Interviewer: What is the target?

Designer: It is a VOC family protein from Pseudomonadota. Our helical minibinder sits against a target helix and nearby loops, a site that mixes acidic and hydrophobic side chains. Every structure and outcome here is a computational prediction rather than a measurement.

Interviewer: The target sequence is MSIFHLAFNVDDLDSTRAFYGTLLGCPEGRSSETWVDFDFFGHQLSCHLGQPFASAPTGKVGVHKVPMPHFGAVLPMAEWRALADRLAKHGTAFILAPQIRFEGQPGEQSTMFFSDPSGNPIEIKGMARLDGAFAT

The starting binder is SAYERFLRKSAFFFYIIKDALKEAVARSGDKRAKKDAVRSFKRAVGKFEKLKRAGEGSSELPRLIRELRKAARAADRALRALQRSA

This is the structural model for those sequences.
């Protein structure tokens, strides 16, 4: 078993901890004065103080342009719904608002795009069965 | 501006931490941990208000930012301690 690891820059550790640790509910790992790790839905994010990477609205989800690059996770649908509700309750400014695609069909999935406080773009997807993320 | 972006990040921090603090206070029976977390949060808010009053052009901003960050970390630690006691 391996886990995915992603390191990227954030410009403020306090708001980063509030976002990933408190709002998203991701357990904090190790840290220093200049970086902090999180258990991001079973994967490791390593957030380091520095200038965040650039992104541009060059991806597509249906007719919508979305930022590239972005990162995220695919969650079971119930977990995705709970997170979407929590984010909405806290006034999140979505890049792409929570929505369900192909509802009632085998390919049913959901998505939402938002940013962390440093502007790093995140997509969280939901699926009824996680193995659908690897379908051919 | 950088100042305005910092204010928005700080406001986000306080909004999120305040919500979590309310929940943790409601769930905990640990009077000392509750008192410490509330006091630490109020002190950090006071530092934030002082920074906002100083304004973007103030020569005091570097000092006020350092003071705010120190108080914010203390408030975060006290909140985590309260959550563990619940």
């Amino acid at each position: 078993m391996s886990i995915f690891h992603l390191a990227f820059n954030v410009d403020d550790l306090d708001s980063t901890r509030a976002f990933y640790g408190t709002l998203l509910g991701c357990p904090e790992g190790r840290s220093s004065e200049t970086w902090v790790d999180f258990d991001f839905f079973g994967h490791q994010l390593s957030c380091h103080l520095g200038q965040p990477f650039a992104s541009a609205p060059t991806g597509k989800v249906g007719v919508h342009k979305v930022p590239m690059p972005h990162f995220g996770a695919v969650l079971p649908m119930a977990e995705w719904r709970a997170l979407a509700d929590r984010l909405a309750k806290h006034g999140t400014a979505f890049i792409l608002a929570p929505q369900i695609r192909f509802e009632g069909q085998p390919g049913e999935q959901s998505t939402m795009f938002f940013s962390d406080p440093s502007g790093n773009p995140i997509e969280i997807k939901g699926m009824a069965r996680l193995d659908g993320a690897f379908a051919t | 501006s950088a100042y305005e972006r910092f204010l928005r990040k700080s406001a986000f921090f306080f909004y999120i931490i305040k919500d979590a603090l309310k929940e943790a206070v409601a769930r905990s029976g640990d009077k000392r941990a509750k008192k410490d977390a509330v006091r630490s949060f109020k002190r950090a808010v006071g530092k934030f208000e002082k920074l906002k009053r100083a304004g973007e052009g103030s020569s005091e901003l570097p000092r006020l930012i350092r003071e705010l960050r120190k108080a914010a970390r203390a408030a975060d630690r006290a909140l985590r301690a309260l959550q563990r006691s619940a």

What does K9W do in the binder's first helix?

Designer: It is expected to reduce affinity sharply. Binder K9 forms a salt bridge with target D11 and rests against D12 and S15. Tryptophan cannot be placed reliably, but this acidic patch probably favors a flexible, positive side chain.

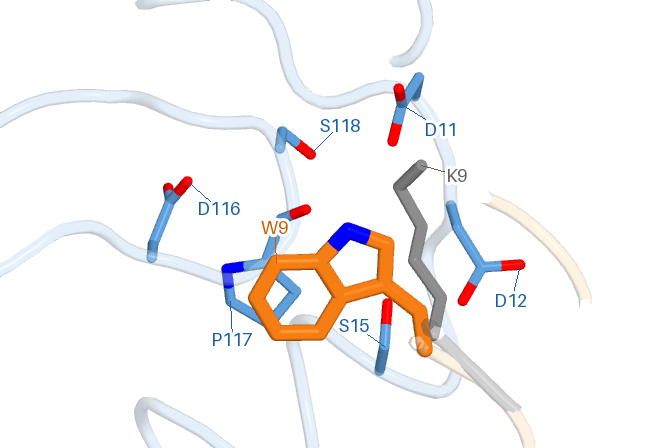
K9W is overlaid on the earlier pose, with the old side chain gray, the new one orange, and target D11, D12, S15 and P117 blue. These views use one predicted model apiece and draw its polar contacts as dashes; the discussion ignores those that don't recur across predictions.

Interviewer: And R80P, in the third helix?

Designer: Predicted affinity is essentially unchanged. Arginine only grazes target R17 and E28, and proline makes no consistent contact, so there seems little to lose.

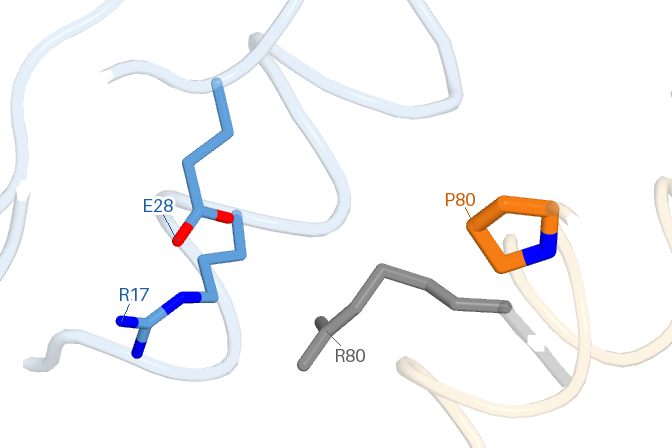
R80P is shown with target R17 and E28.

Interviewer: What about R73K?

Designer: The modelled interface deteriorates. Arginine brushes target D14, while lysine forms a salt bridge with target E33. That apparent gain leaves the result unexplained.

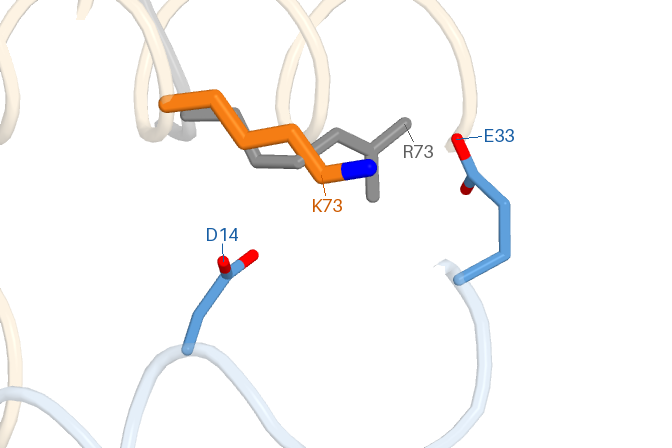
R73K appears beside target D14 and E33.

Interviewer: And R73N?

Designer: This mutation is predicted to destabilize the complex greatly. Asparagine skims target D14 much as arginine does. Losing positive charge near an acidic surface may contribute, though that cannot explain the lysine result.

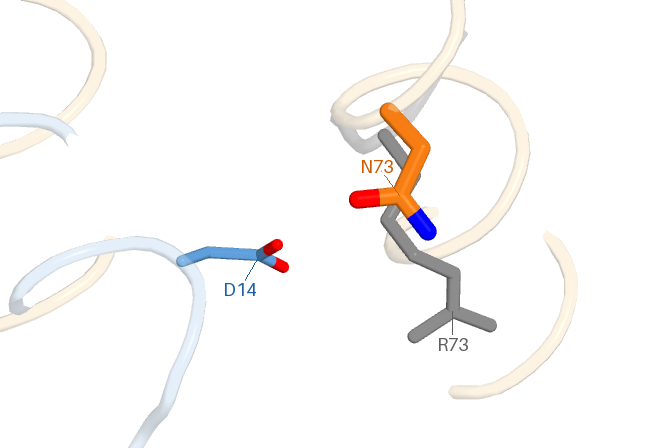
R73N is shown near target D14.

Interviewer: Back on the first helix, how does F12Y fare?

Designer: The modelled interface holds steady. Binder F12 nestles against target S15, A18, F19 and P117. Tyrosine keeps all but A18, so the added hydroxyl appears tolerable.

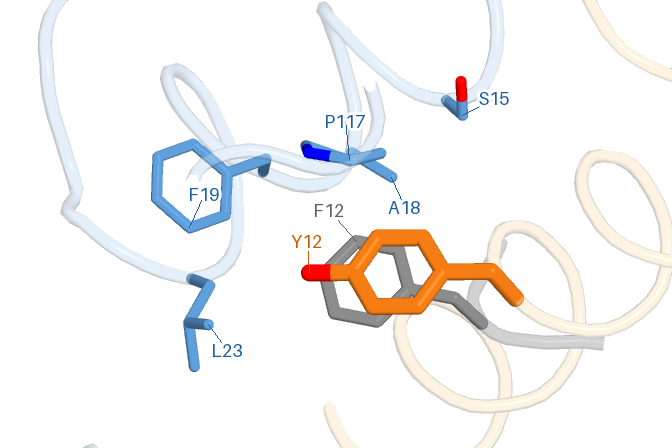
F12Y is drawn among target S15, A18, F19 and P117.

Interviewer: What happens with F12H?

Designer: It is expected to reduce affinity severely. No reliable pose emerges for histidine, but its smaller, more polar ring plausibly suits phenylalanine's largely hydrophobic patch poorly.

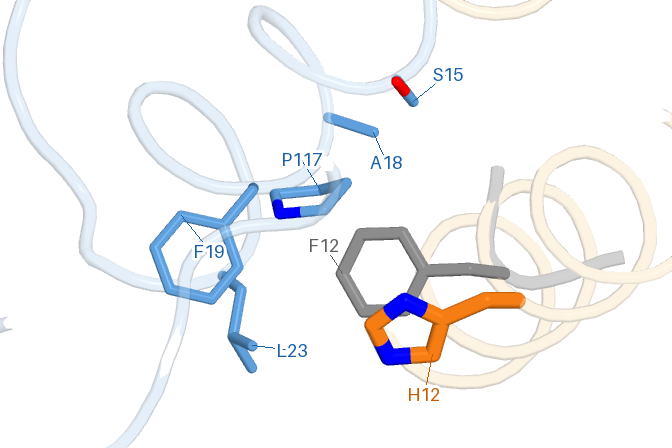
F12H appears with target S15, A18, F19 and P117.

Interviewer: And F12S?

Designer: The modelled interface deteriorates badly. Serine keeps none of the ring's contacts, and binder D19 stops packing against target H90, although binder R73 gains a salt bridge with target D14. These candidates suggest that position 12 needs a large, mostly nonpolar ring.

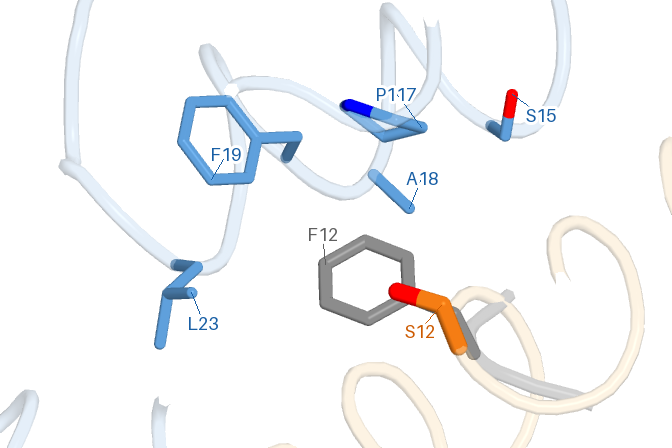
F12S is shown with target S15, A18, F19 and P117.

Interviewer: Next door, what does F13H do?

Designer: It is predicted to destabilize the complex strongly. Binder F13 lies against target D14, whereas histidine's placement is uncertain. The broader nonpolar face of phenylalanine may be what matters.

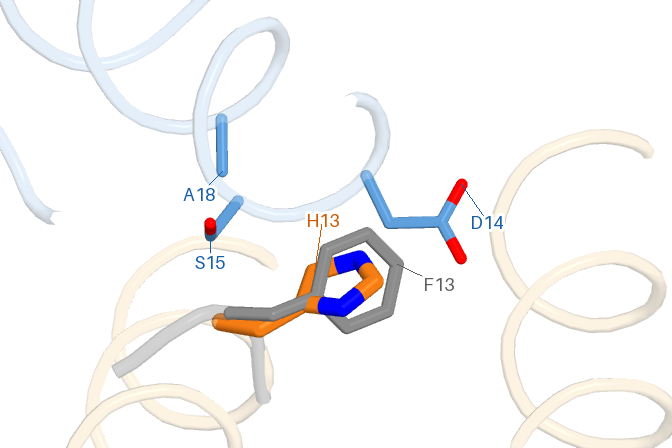
F13H appears beside target D14, S15 and A18.

Interviewer: How about Y15P?

Designer: That mutation is expected to reduce affinity greatly. Tyrosine leans on target H90, which proline hardly reaches. Binder K9, F12 and F13 also lose packing against target D11, A18 and D14, respectively, though binder R73 gains a salt bridge with D14. Proline lacks a backbone hydrogen bond donor and probably distorts the first helix.

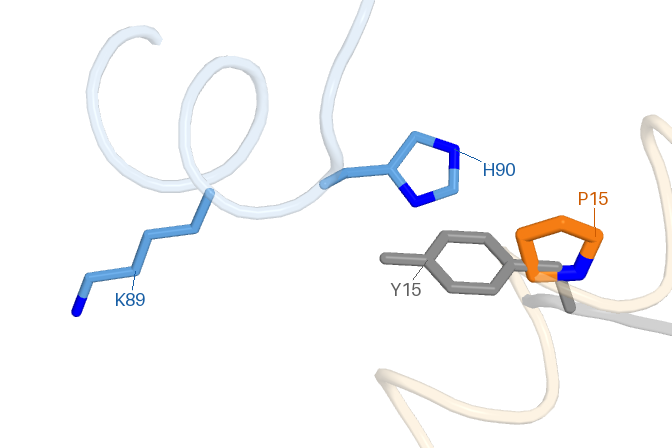
Y15P is drawn with target K89 and H90.

Interviewer: What does D76Y do in the third helix?

Designer: The modelled interface improves, and this candidate becomes the current lead. Aspartate scarcely meets target R17, while tyrosine lies against it and hydrogen bonds to target E28. The longer aromatic side chain seems to span the gap better.

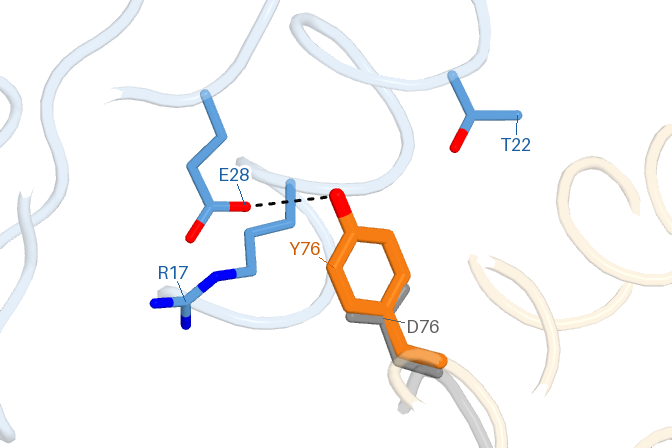
D76Y is shown with target R17, T22 and E28.

Interviewer: From there, what about Y76Q?

Designer: It is predicted to destabilize the complex, so tyrosine stays. Glutamine still meets target R17 but lacks the hydrogen bond to E28. Binder I17 gains contact with target T22, while binder F12 loses target L23. Either loss could contribute.

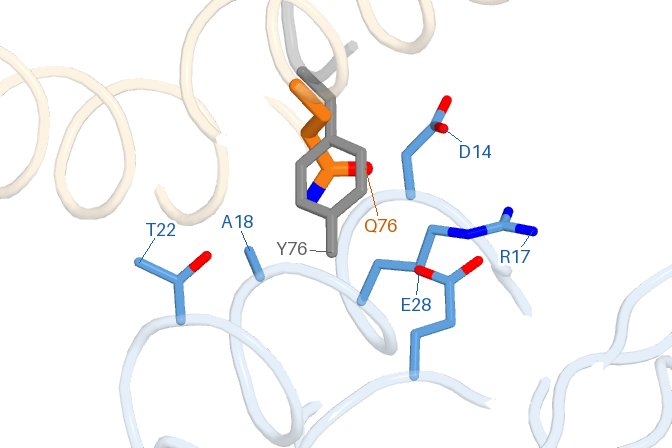
Y76Q appears with target R17, T22 and E28.

Interviewer: And A72N, one helical turn away?

Designer: This is expected to enhance affinity, and it joins D76Y in the current lead. Alanine hardly reaches target D14, whereas asparagine packs against it and makes a hydrogen bond. An amide donor facing a carboxylate is a likely benefit. Meanwhile, binder K9 and F12 gain contact with target S15, F12 loses target L23, and binder R69 loses its salt bridge with D14.

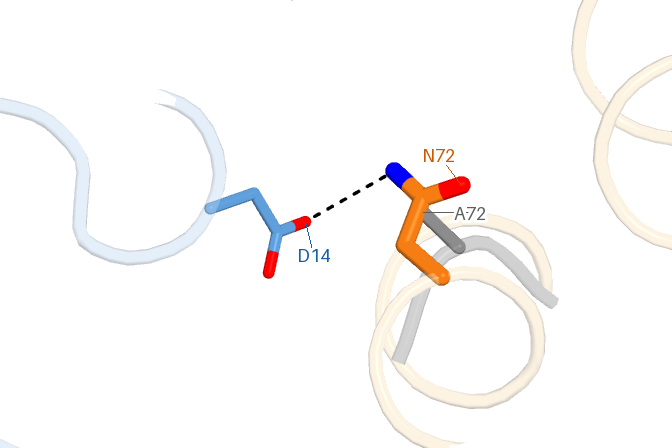
A72N is shown beside target D14.

Interviewer: What does Y76Q do with binder N72 present?

Designer: Predicted affinity stays about level, and the current lead keeps tyrosine. Glutamine again retains target R17 and loses the bond to E28. Binder R73 now packs against target R17, despite their like charges. The value of tyrosine apparently depends on its neighbors.

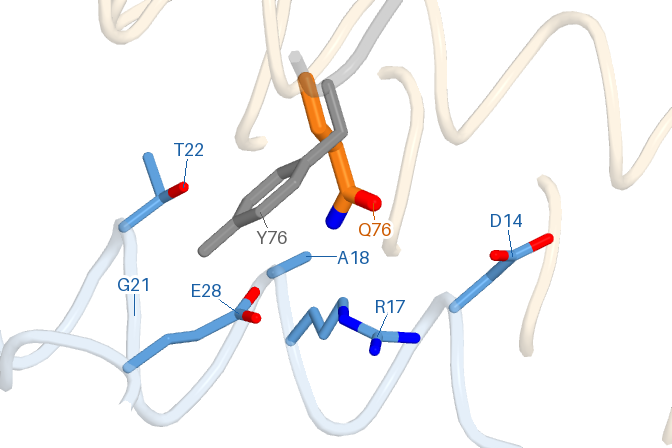
Y76Q is drawn with target D14, R17, G21 and E28.

Interviewer: How does I17Q fare in the first helix?

Designer: It is predicted to stabilize the complex and is carried into the current lead. Isoleucine touches target A18 and T22. Glutamine stays against T22 and adds a hydrogen bond, plausibly a better match for a polar threonine.

Other shifts may contribute. Binder K9 and Q83 gain hydrogen bonds to the backbone of target P117 and T22, respectively, and binder R80 settles against target G21. In exchange, binder K9, F12 and I16 lose their respective contacts with target S15, A18 and H90.

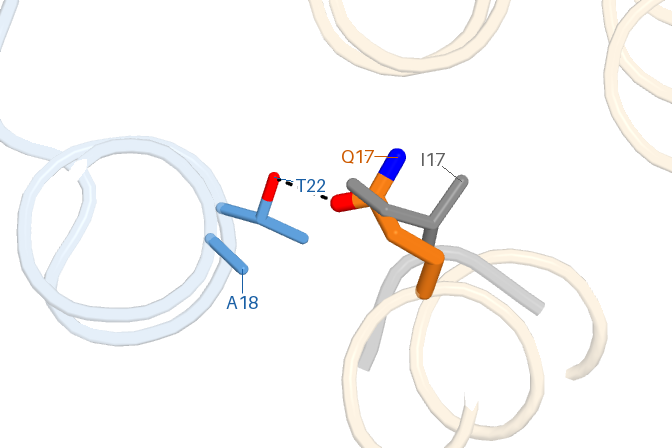
I17Q appears beside target A18 and T22.

Interviewer: What about R69H in the third helix?

Designer: The modelled interface deteriorates. In the current lead, arginine forms salt bridges with target D12 and D14. Histidine, shorter and mostly neutral, packs and hydrogen bonds with D14 alone, and the backbone bonds to the target from binder K9 and Q83 disappear. The acidic pair probably prefers a long, positive side chain.

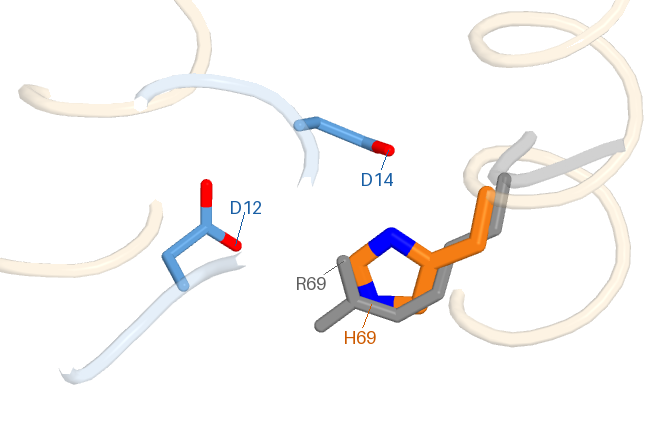
R69H is shown with target D12 and D14.

Interviewer: And I16V, on the first helix?

Designer: Expected affinity hardly moves. Both side chains touch target A18 and T22, and valine trades target L23 for H90. A smaller branched hydrophobic residue seems adequate, though isoleucine stays.

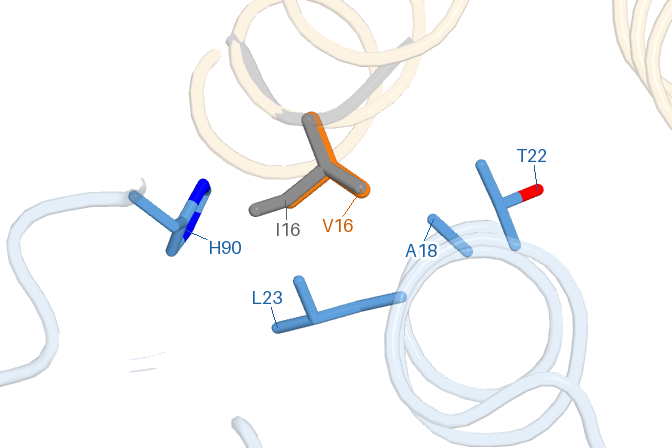
I16V is drawn among target A18, T22, L23 and H90.

Interviewer: What happens with Y15S?

Designer: The complex is predicted to be about as stable, and the mutation is not kept. Tyrosine rests on target H90 and hydrogen bonds to its backbone, while serine only grazes it. The ring looks dispensable here, which supports a backbone explanation for Y15P, although that candidate has a different background.

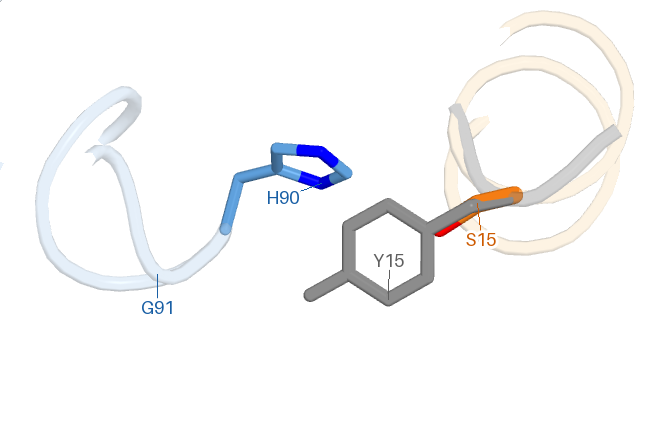
Y15S appears with target H90 and G91.

Interviewer: Which design comes out best overall?

Designer: The one carrying I17Q/A72N/D76Y, which together are expected to enhance affinity greatly over the start. Its interface is modelled with confidence, and its sequence is SAYERFLRKSAFFFYIQKDALKEAVARSGDKRAKKDAVRSFKRAVGKFEKLKRAGEGSSELPRLIRELRKANRAAYRALRALQRSA

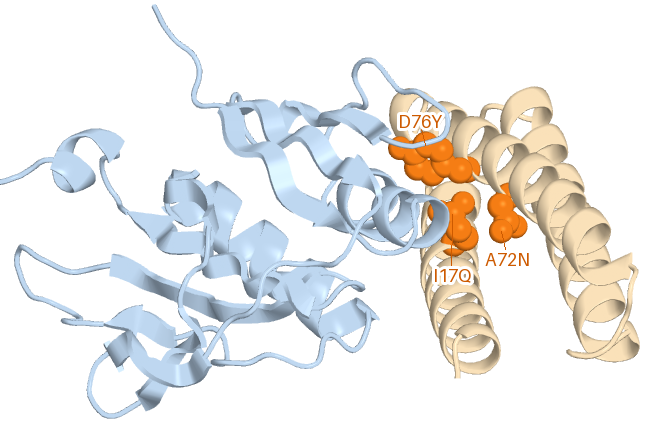
The final complex shows the target in pale blue, the binder in pale orange and I17Q/A72N/D76Y as orange spheres.

Interviewer: So what does this target want from a binder?

Designer: The predictions favor positive side chains at binder positions 9 and 69, facing target D11, D12 and D14. For packing, they favor phenylalanine or tyrosine at 12, phenylalanine at 13 and a branched hydrophobic residue at 16. Amides at 17 and 72 supply hydrogen bonds to target T22 and D14. Tyrosine at 76 reaches target R17 and E28, although glutamine does about as well once binder N72 is present.

They disfavor small or more polar replacements such as histidine at binder positions 12 and 13, proline at 15, and removing the charge at 9 or 69. They also prefer arginine at 73 to lysine or asparagine, for reasons the contacts do not reveal.